The target was a Rha family transcriptional regulator from Campylobacter sp.

Target sequence, possibly a single domain of the protein: MSKFIVEYDGTPSVSHTIIAQNTDNEVSSVKRLIDNHLSDFEEFGVLGFEIVKPLNTELGGRPSKIYYLNKPQATLLLA

Starting nanobody, numbered sequentially like the target: DVQLVESGGGSVQAGGSLRLSCAASGKTDSLYLMGWFRQAPGKEREGVAAGTTKSGRTYYADSVKGRFTVSLDNAENTVYLQMNSLKPEDTALYYCAASERGPFNPFPPKNYDYWGQGTQVTVSS

Structure prediction before any mutation:
Amino acid sequence: MSKFIVEYDGTPSVSHTIIAQNTDNEVSSVKRLIDNHLSDFEEFGVLGFEIVKPLNTELGGRPSKIYYLNKPQATLLLA
Amino acid sequence: DVQLVESGGGSVQAGGSLRLSCAASGKTDSLYLMGWFRQAPGKEREGVAAGTTKSGRTYYADSVKGRFTVSLDNAENTVYLQMNSLKPEDTALYYCAASERGPFNPFPPKNYDYWGQGTQVTVSS
Repeated sequence: MSKFIVEYDGTPSVSHTIIAQNTDNEVSSVKRLIDNHLSDFEEFGVLGFEIVKPLNTELGGRPSKIYYLNKPQATLLLA
Repeated sequence: DVQLVESGGGSVQAGGSLRLSCAASGKTDSLYLMGWFRQAPGKEREGVAAGTTKSGRTYYADSVKGRFTVSLDNAENTVYLQMNSLKPEDTALYYCAASERGPFNPFPPKNYDYWGQGTQVTVSS
């Protein structure tokens, strides 16, 4: 596989977590950028994401959203 | 748990207009995508139009572009479908659907978790 490309719902995509890791940005900062500009990303298609529950439930963690961006959405985020 | 109730269906002559409403109730704050589907007799259910609940982006099947408009009222948890220039081939049972998922493509029925019971639209020539 490309080191960063995964298939989500039949579409080659890259997760926002991988983008954050490879740009030396906080995951929360990258997610916030997407969250604050949803309409811009949604021009290139409905957003792909999944909700992932935290493994450590004893700390009362909340489910987290992992965005999967198609090629034009990823290009927008990196611009 | 989300419940969806459609209203506004009816009979109309070709060229006419109808406005469908879909009221969502229950645990609606996690919904991301709301859509309209239709099923004519002997055909598969097909996606017609959809909107995202947070930013209000809309998507349309080619067969209805320019004639149908979807809009969302997040304060009322209601989605609307304005249908103009109706044709006999628009005759179908229309369903409201909602999803908590981000599926990239809003038109496949499999991408939606909650469904209404449908409202009939009949367009006579």

All structures and binding effects described here were computed, not measured, and the predictions may be mistaken.

The first mutant combined K54V in CDR2 with P106V in CDR3, and the predicted result was an improvement. The binder's K54 had rested against target L38, whereas valine reached both L38 and E42, plausibly because a compact nonpolar group suited a leucine neighbor. Position 106 lay against target V46 before and after. Nearby, the binder's S55 and R57 gained hydrogen bonds to E42, while R57 lost one to target S39 and Y59 lost one to the E42 backbone. Neither mutation could be credited alone, and both entered the working design.

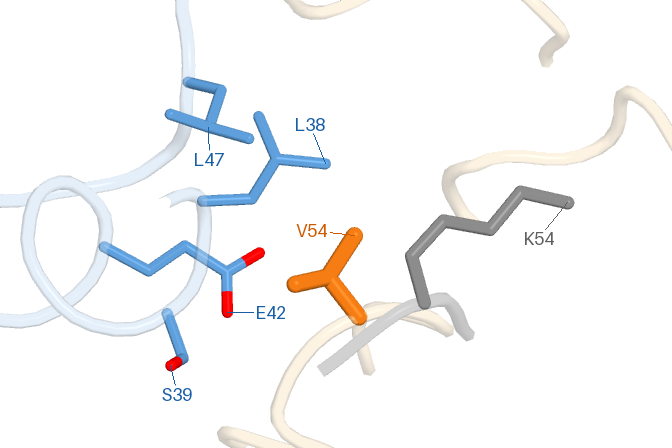
K54V beside target L38, S39, E42 and L47, with the old side chain in gray, the new one in orange and target residues in blue. The close-ups each come from a single predicted structure, whose polar contacts are dashed; the text goes by what most predictions agree on, which may be fewer bonds.

Next to the working design, a mutant bearing S99T, E100K and F107L in CDR3 was predicted to bind better. Positions 99 and 107 had no lasting contact with the target in either form, and position 100 only grazed target F49 and I51. The gains appeared in their neighbors: the binder's R101 formed a salt bridge with target E50, and N105 formed hydrogen bonds with target D9. The mutations may have adjusted the loop's shape, or replacing glutamate with lysine may have suited this acidic surface. All three were kept.

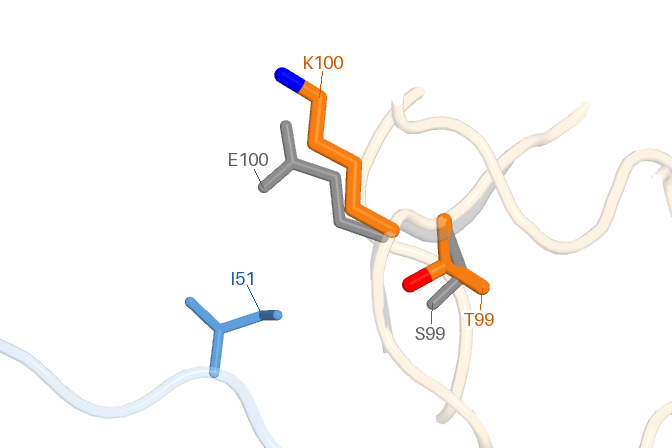
E100K and S99T, shown with target I51.

Predicted affinity after T52R, V54D and G102D stood far below that of the working design. No reliable complex emerged. The binder's T52 had hydrogen-bonded to target E42, V54 had sat beside that same glutamate, and the backbone of G102 had bonded to target Y8 and F49. Aspartate at 54 could have repelled E42, and larger side chains at 52 and 102 could have crowded close contacts, but these effects were not separable.

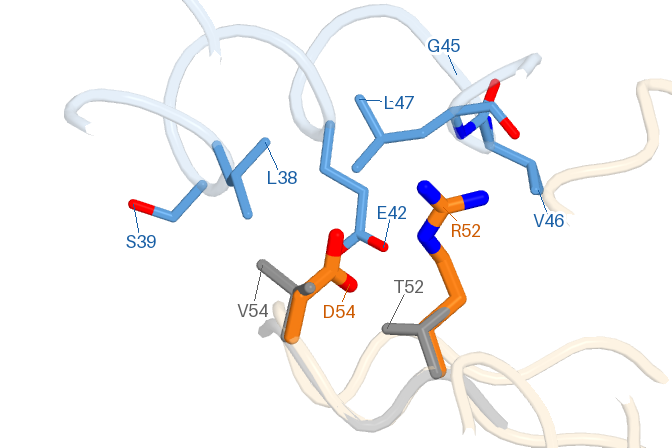
V54D and T52R overlaid on the working design's pose, near target L38, S39, E42 and V46.

With V54I, K100Q and R101F, the complex was expected to form less readily. Isoleucine at 54 kept contact with target L38 and E42 but not S39, and glutamine at 100 remained peripheral. The clearest change was at 101, where phenylalanine merely brushed target Y8, F49 and E50 and could not replace arginine's salt bridge to E50. The lost ion pair was a likely contributor, and the working design stayed as it was.

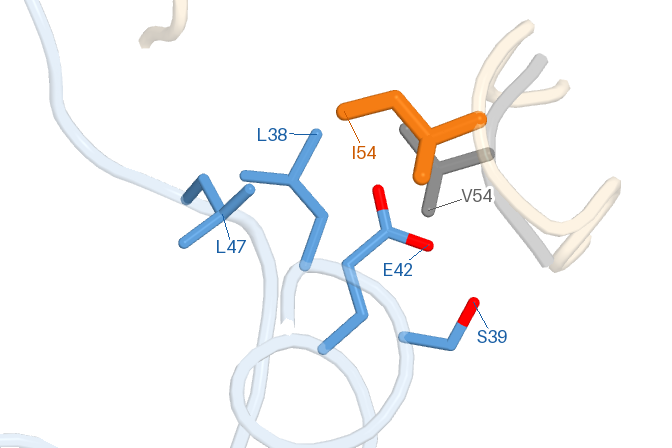
V54I with target L38, S39, E42 and L47.

The mutations Y32R, S55G and Y59P together sharply reduced predicted affinity. The model could not place this mutant with confidence. The binder's Y32, in CDR1, had lain against target V46, L47 and F49 while hydrogen-bonding to E42 and the L47 backbone, a double role well suited to a ring tipped with a hydroxyl. Glycine also removed the S55 hydroxyl that bonded to E42, and proline at 59 both removed a ring from target V46 and risked distorting the binder's backbone.

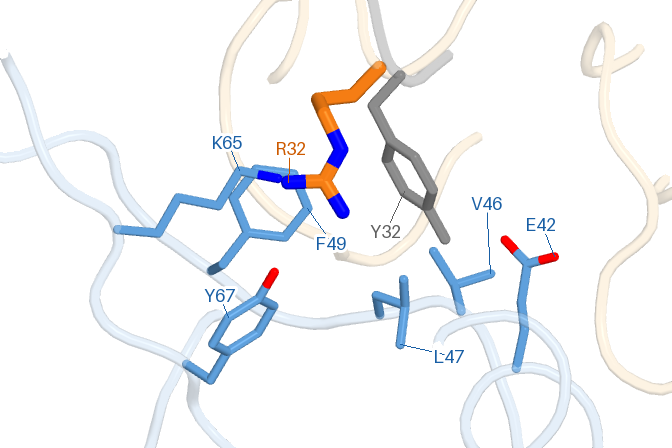
Y32R superimposed on the working design's pose, with target E42, V46, L47 and F49.

For Y32M, P103E and N111Y, the computed verdict was a major setback. Again the binding mode was uncertain. Methionine could offer nonpolar bulk at 32, but not tyrosine's hydroxyl. In CDR3, glutamate at 103 brought a negative charge near target D9, and tyrosine displaced the N111 amide that had hydrogen-bonded to that aspartate. Any of these could have contributed.

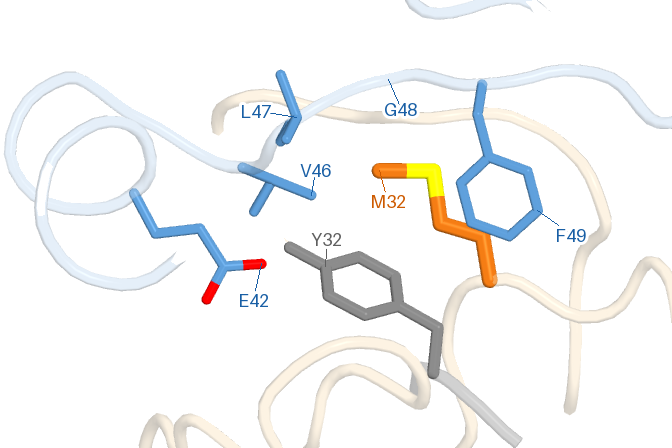
Y32M among target E42, V46, L47, G48 and F49.

The single mutant F104L was predicted to bind far worse than the working design. The binder's phenylalanine had spread across target Y8, T11, S13, G48, Y68 and N70. Leucine kept the backbone hydrogen bond to target D9 and picked up contact with D9 and V46, but no longer reached S13, Y68 or N70. The binder also lost the R101 salt bridge to target E50 and the links from K110 and N111 to D9. The large ring thus appeared both to fill this site and to steady the rest of CDR3.

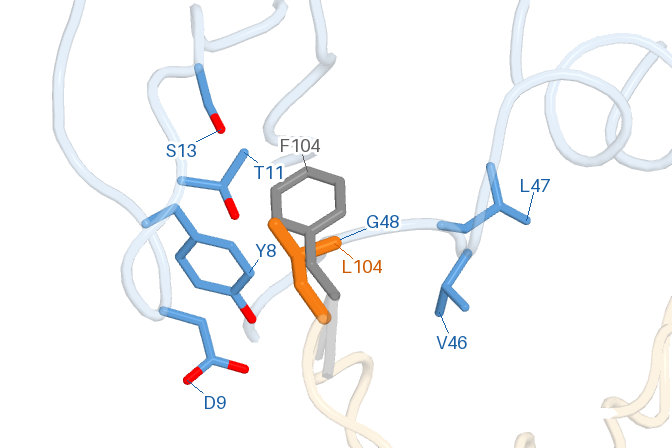
F104L with target Y8, D9, T11, S13, V46 and G48.

After R57G, G102A and F104P, modelled affinity fell far short of the working design's. No dependable arrangement of the two proteins was found. The binder's R57 had lain along target E42 and E43 and bonded to the E42 backbone, and glycine left no side chain to do so. Alanine added a methyl group where G102 closely approached target F49, and proline removed the aromatic ring at 104, whose replacement had already looked costly.

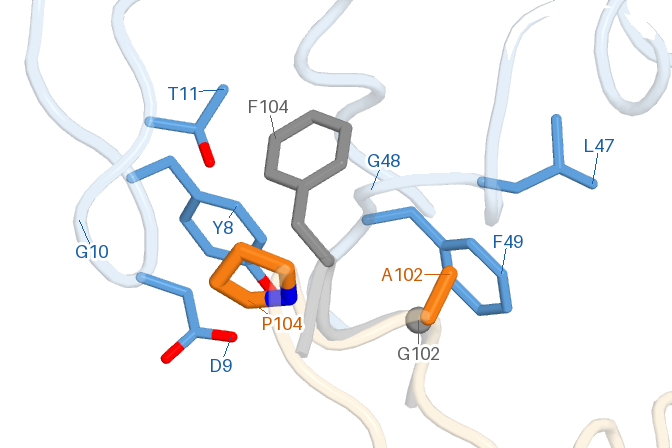
F104P and G102A laid onto the working design's pose, near target Y8, D9, T11, G48 and F49.

When P103Y accompanied F104L, the complex was predicted to form less readily than with the working design. Leucine again missed target S13, Y68 and N70, and the same links to D9 and E50 disappeared. Yet the penalty was smaller than for F104L alone, suggesting that an aromatic residue at 103 offered some compensation. The contacts did not show how, since tyrosine only skimmed target D9, V46 and L47.

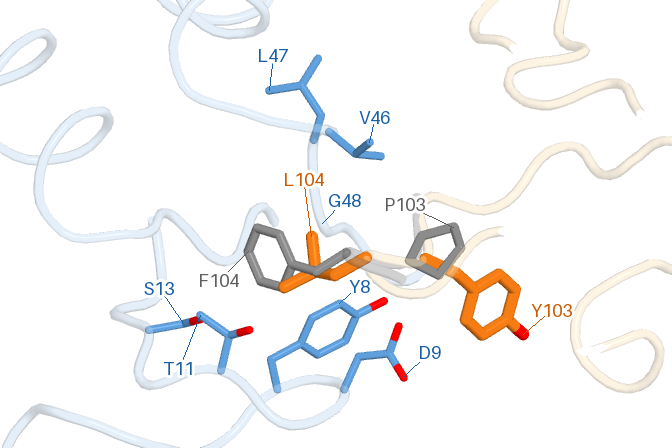
F104L and P103Y with target Y8, D9, T11, V46 and L47.

The Y59F mutation in CDR2 was about neutral with respect to predicted affinity. Both rings leaned against target V46, and the tyrosine in the working design made no hydrogen bond to the target. Its hydroxyl therefore seemed dispensable, but removing it brought no clear gain, and Y59 was retained.

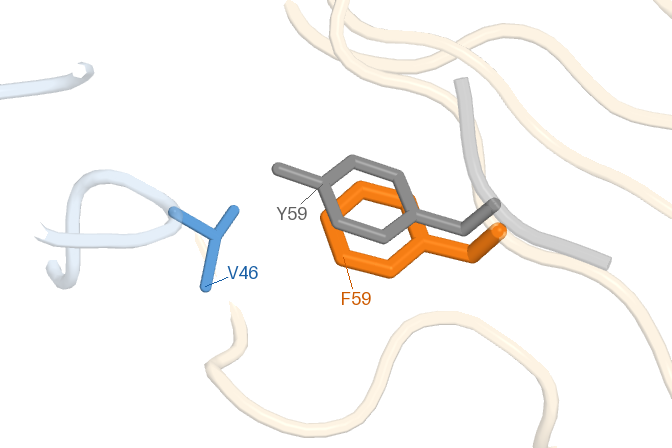
Y59F beside target V46.

The prediction for R57K, G102I and V106Y was a severe setback. The mutant had no well-defined place on the target. Lysine preserved the charge at 57, though not arginine's reach or broad hydrogen-bonding group. Isoleucine put a branched side chain where the G102 backbone had paired with target F49, and tyrosine enlarged a compact contact with target V46. Crowding was a plausible cause, though its source was not isolated.

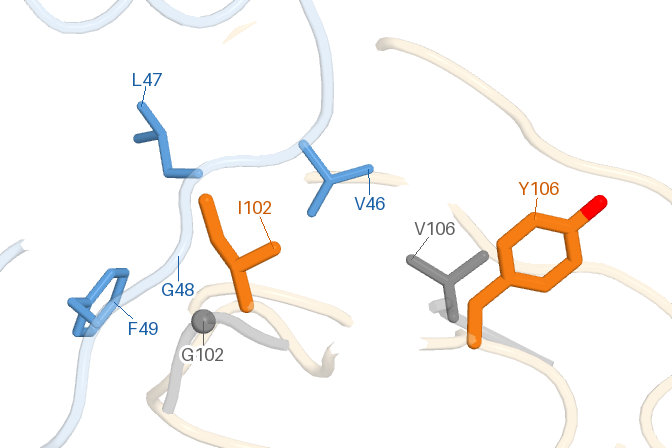
G102I and V106Y overlaid on the working design's pose, with target V46, L47, G48 and F49.

Compared with the working design, the mutant carrying T52Y and F104T was expected to bind far more weakly. Its docking was unresolved. Tyrosine kept a hydroxyl at 52 but carried it much farther from the backbone, probably too far to reproduce threonine's bond to target E42. At 104, threonine was presumably too small to cover the surface around target Y8, T11 and G48.

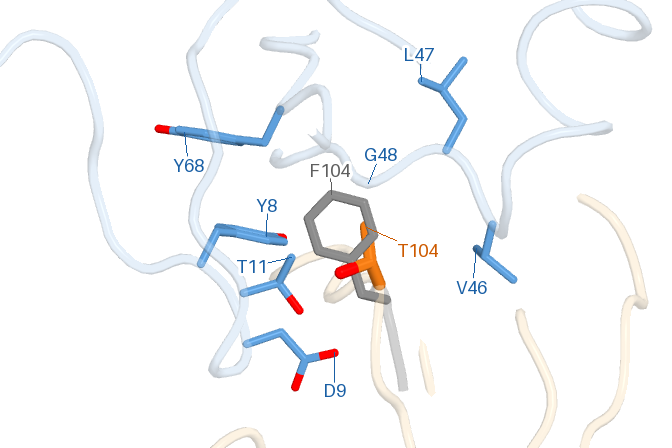
F104T with target Y8, T11, G48 and Y68.

With T52I and S55Y, computed affinity lay well beneath that of the working design, a large drop. No trustworthy complex was obtained. Both original binder residues had offered short hydroxyl side chains to target E42. Isoleucine could not donate a side-chain hydrogen bond, and tyrosine was much longer than serine, so the pair probably dismantled the snug polar setting of that carboxylate.

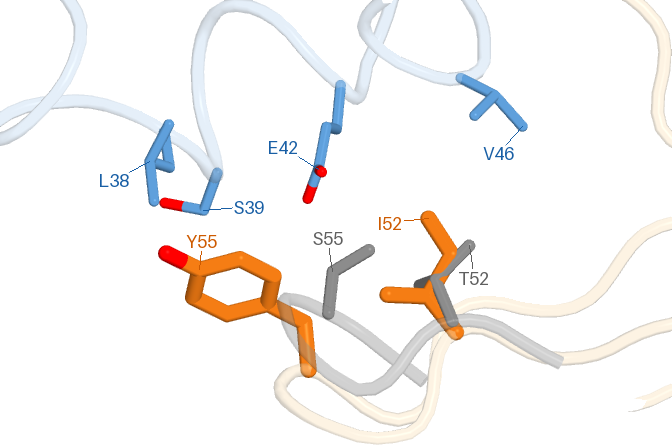
S55Y and T52I near target L38, S39, E42 and V46.

Given V54Y, R101L and N105Q, the binder was predicted to form its complex much less readily. The resulting geometry was too uncertain to interpret. Leucine removed the charge that had paired R101 with target E50, and glutamine lengthened a side chain already placed to bond with target D9. Tyrosine at 54 may also have been too bulky beside target L38 and E42.

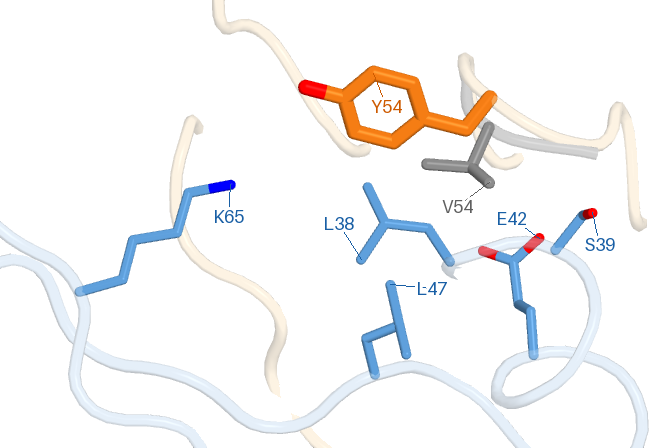
V54Y superimposed on the working design's pose, with target L38, S39 and E42.

Together, K100Q and P103S reduced predicted affinity. Glutamine, like lysine, made only glancing contact with target F49 and I51. Serine at 103 gained a backbone hydrogen bond to target L47, so the contacts alone did not explain the decline. Losing a positive charge near an acidic surface, or the rigidity of proline, may have outweighed the new bond.

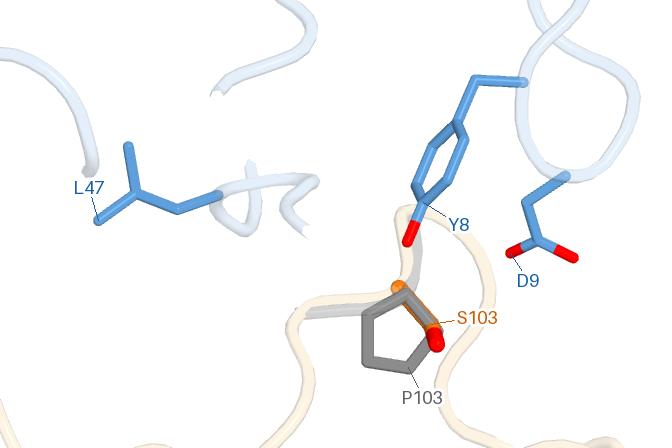
P103S with target Y8, D9 and L47.

The modelled outcome of K100E, F104P and P108A was a large setback. Proline at 104 touched target Y8, D9 and T11 but left S13, G48, Y68 and N70 uncovered. Having no amide hydrogen, it also lost the backbone bond to D9. Elsewhere, the binder's G102 lost its bond to target Y8, and Y32 no longer nestled against target L47. Position 100 stayed marginal and 108 had no persistent contact, which made F104P the leading suspect without excluding the others.

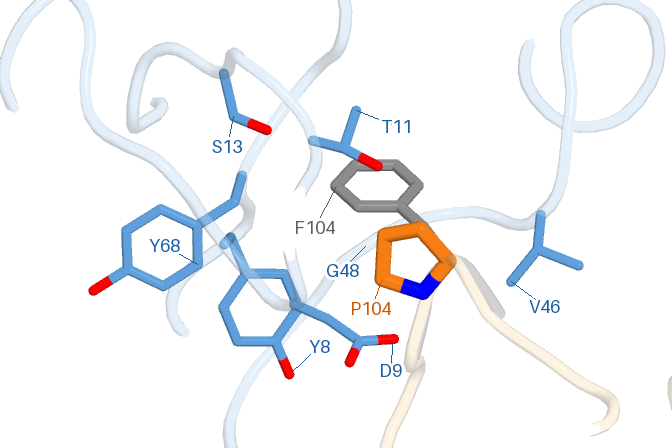
F104P with target Y8, D9, T11, S13, G48 and Y68.

Against the working design, the Y32L mutant was predicted to bind far worse. This one mutation sufficed to leave the complex without a credible structure. Leucine was hydrophobic, but lacked both the flat ring that had met target V46, L47 and F49 and tyrosine's capacity to bond to E42 and the L47 backbone. Nonpolar bulk alone was apparently not enough here.

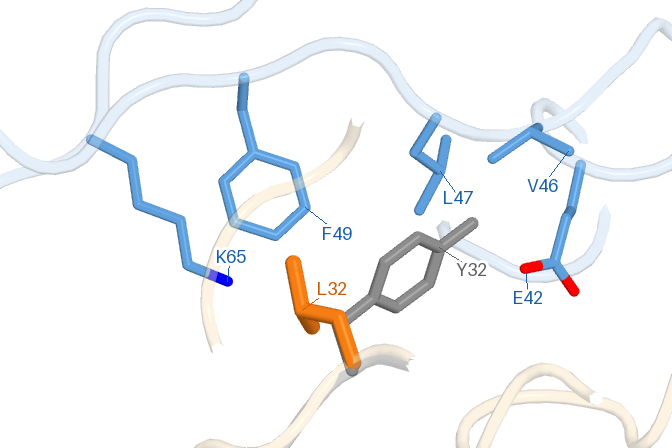
Y32L laid onto the working design's pose, with target E42, V46, L47 and F49.

Expected affinity after R101P stood far below that of the working design. The model settled on no convincing binding mode. Proline eliminated the salt bridge to target E50 and constrained the backbone immediately before the binder's G102, which had bonded to target Y8 and F49. Since the earlier mutant containing R101F had lost the same bridge with a milder penalty, backbone distortion probably added to the damage.

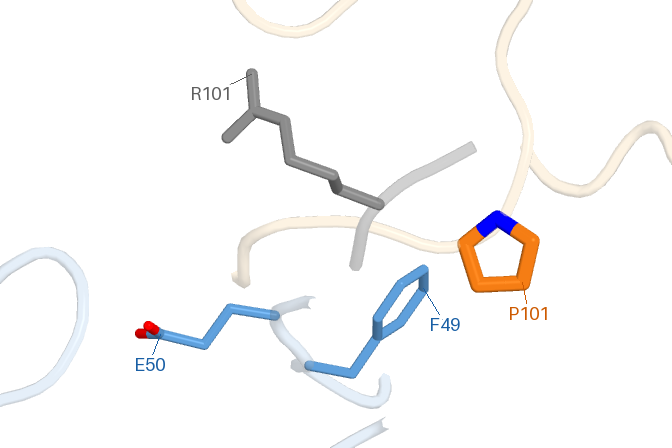
R101P beside target F49 and E50.

With P103W, the complex was predicted to form more readily. Proline had only brushed target Y8, D9, V46 and L47, whereas tryptophan settled against Y8 and D9. The binder's R101 gained a hydrogen bond to Y8 and closer contact with E50. F104 shifted toward target L47 and away from Y68 and N70, and K110 lost its salt bridge to D9. The broad indole ring seemed to repay these losses by using an underoccupied surface, in keeping with the hint from P103Y. The mutation was adopted.

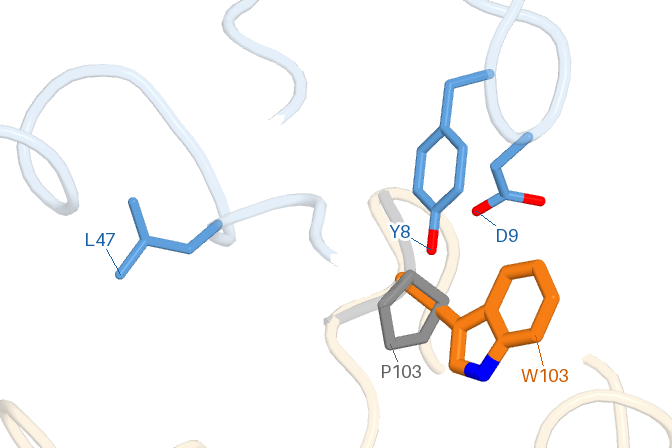
P103W with target Y8, D9 and L47.

This mutant was the best design overall. It carried K54V, S99T, E100K, P103W, P106V and F107L, had a confidently modelled interface, and was predicted to bind far better than the starting nanobody.

Final sequence: DVQLVESGGGSVQAGGSLRLSCAASGKTDSLYLMGWFRQAPGKEREGVAAGTTVSGRTYYADSVKGRFTVSLDNAENTVYLQMNSLKPEDTALYYCAATKRGWFNVLPPKNYDYWGQGTQVTVSS

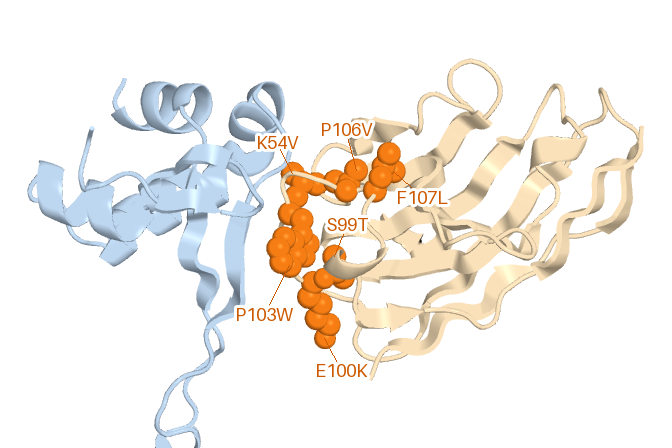
The whole final complex, with the target in pale blue, the binder in pale orange and the side chains that differ from the start as orange spheres.

Taken together, the predictions favored a binder that surrounded target E42 with hydrogen-bond donors: tyrosine at 32, short hydroxyl side chains at 52 and 55, and arginine at 57. Y32, which also covered target V46, L47 and F49, had the most direct support, since the other three were changed only in combinations. Compact valines at 54 and 106 suited target L38 and V46, respectively, and either tyrosine or phenylalanine served at 59.

In CDR3, the predictions favored arginine at 101 to pair with target E50, glycine at 102 for close backbone bonding to target Y8 and F49, tryptophan at 103 against Y8 and D9, phenylalanine at 104 across Y8, T11 and G48, and asparagine at 105 to bond with D9. Lysine at 100 accompanied the better designs, although its own effect was never isolated. The clearest things to avoid were leucine in place of the rings at 32 or 104 and proline at 101. On the weaker evidence of combined mutations, the predictions also disfavored any side chain at 102, bulky residues at 52, 54 or 55, and new negative charges near the target's acidic residues.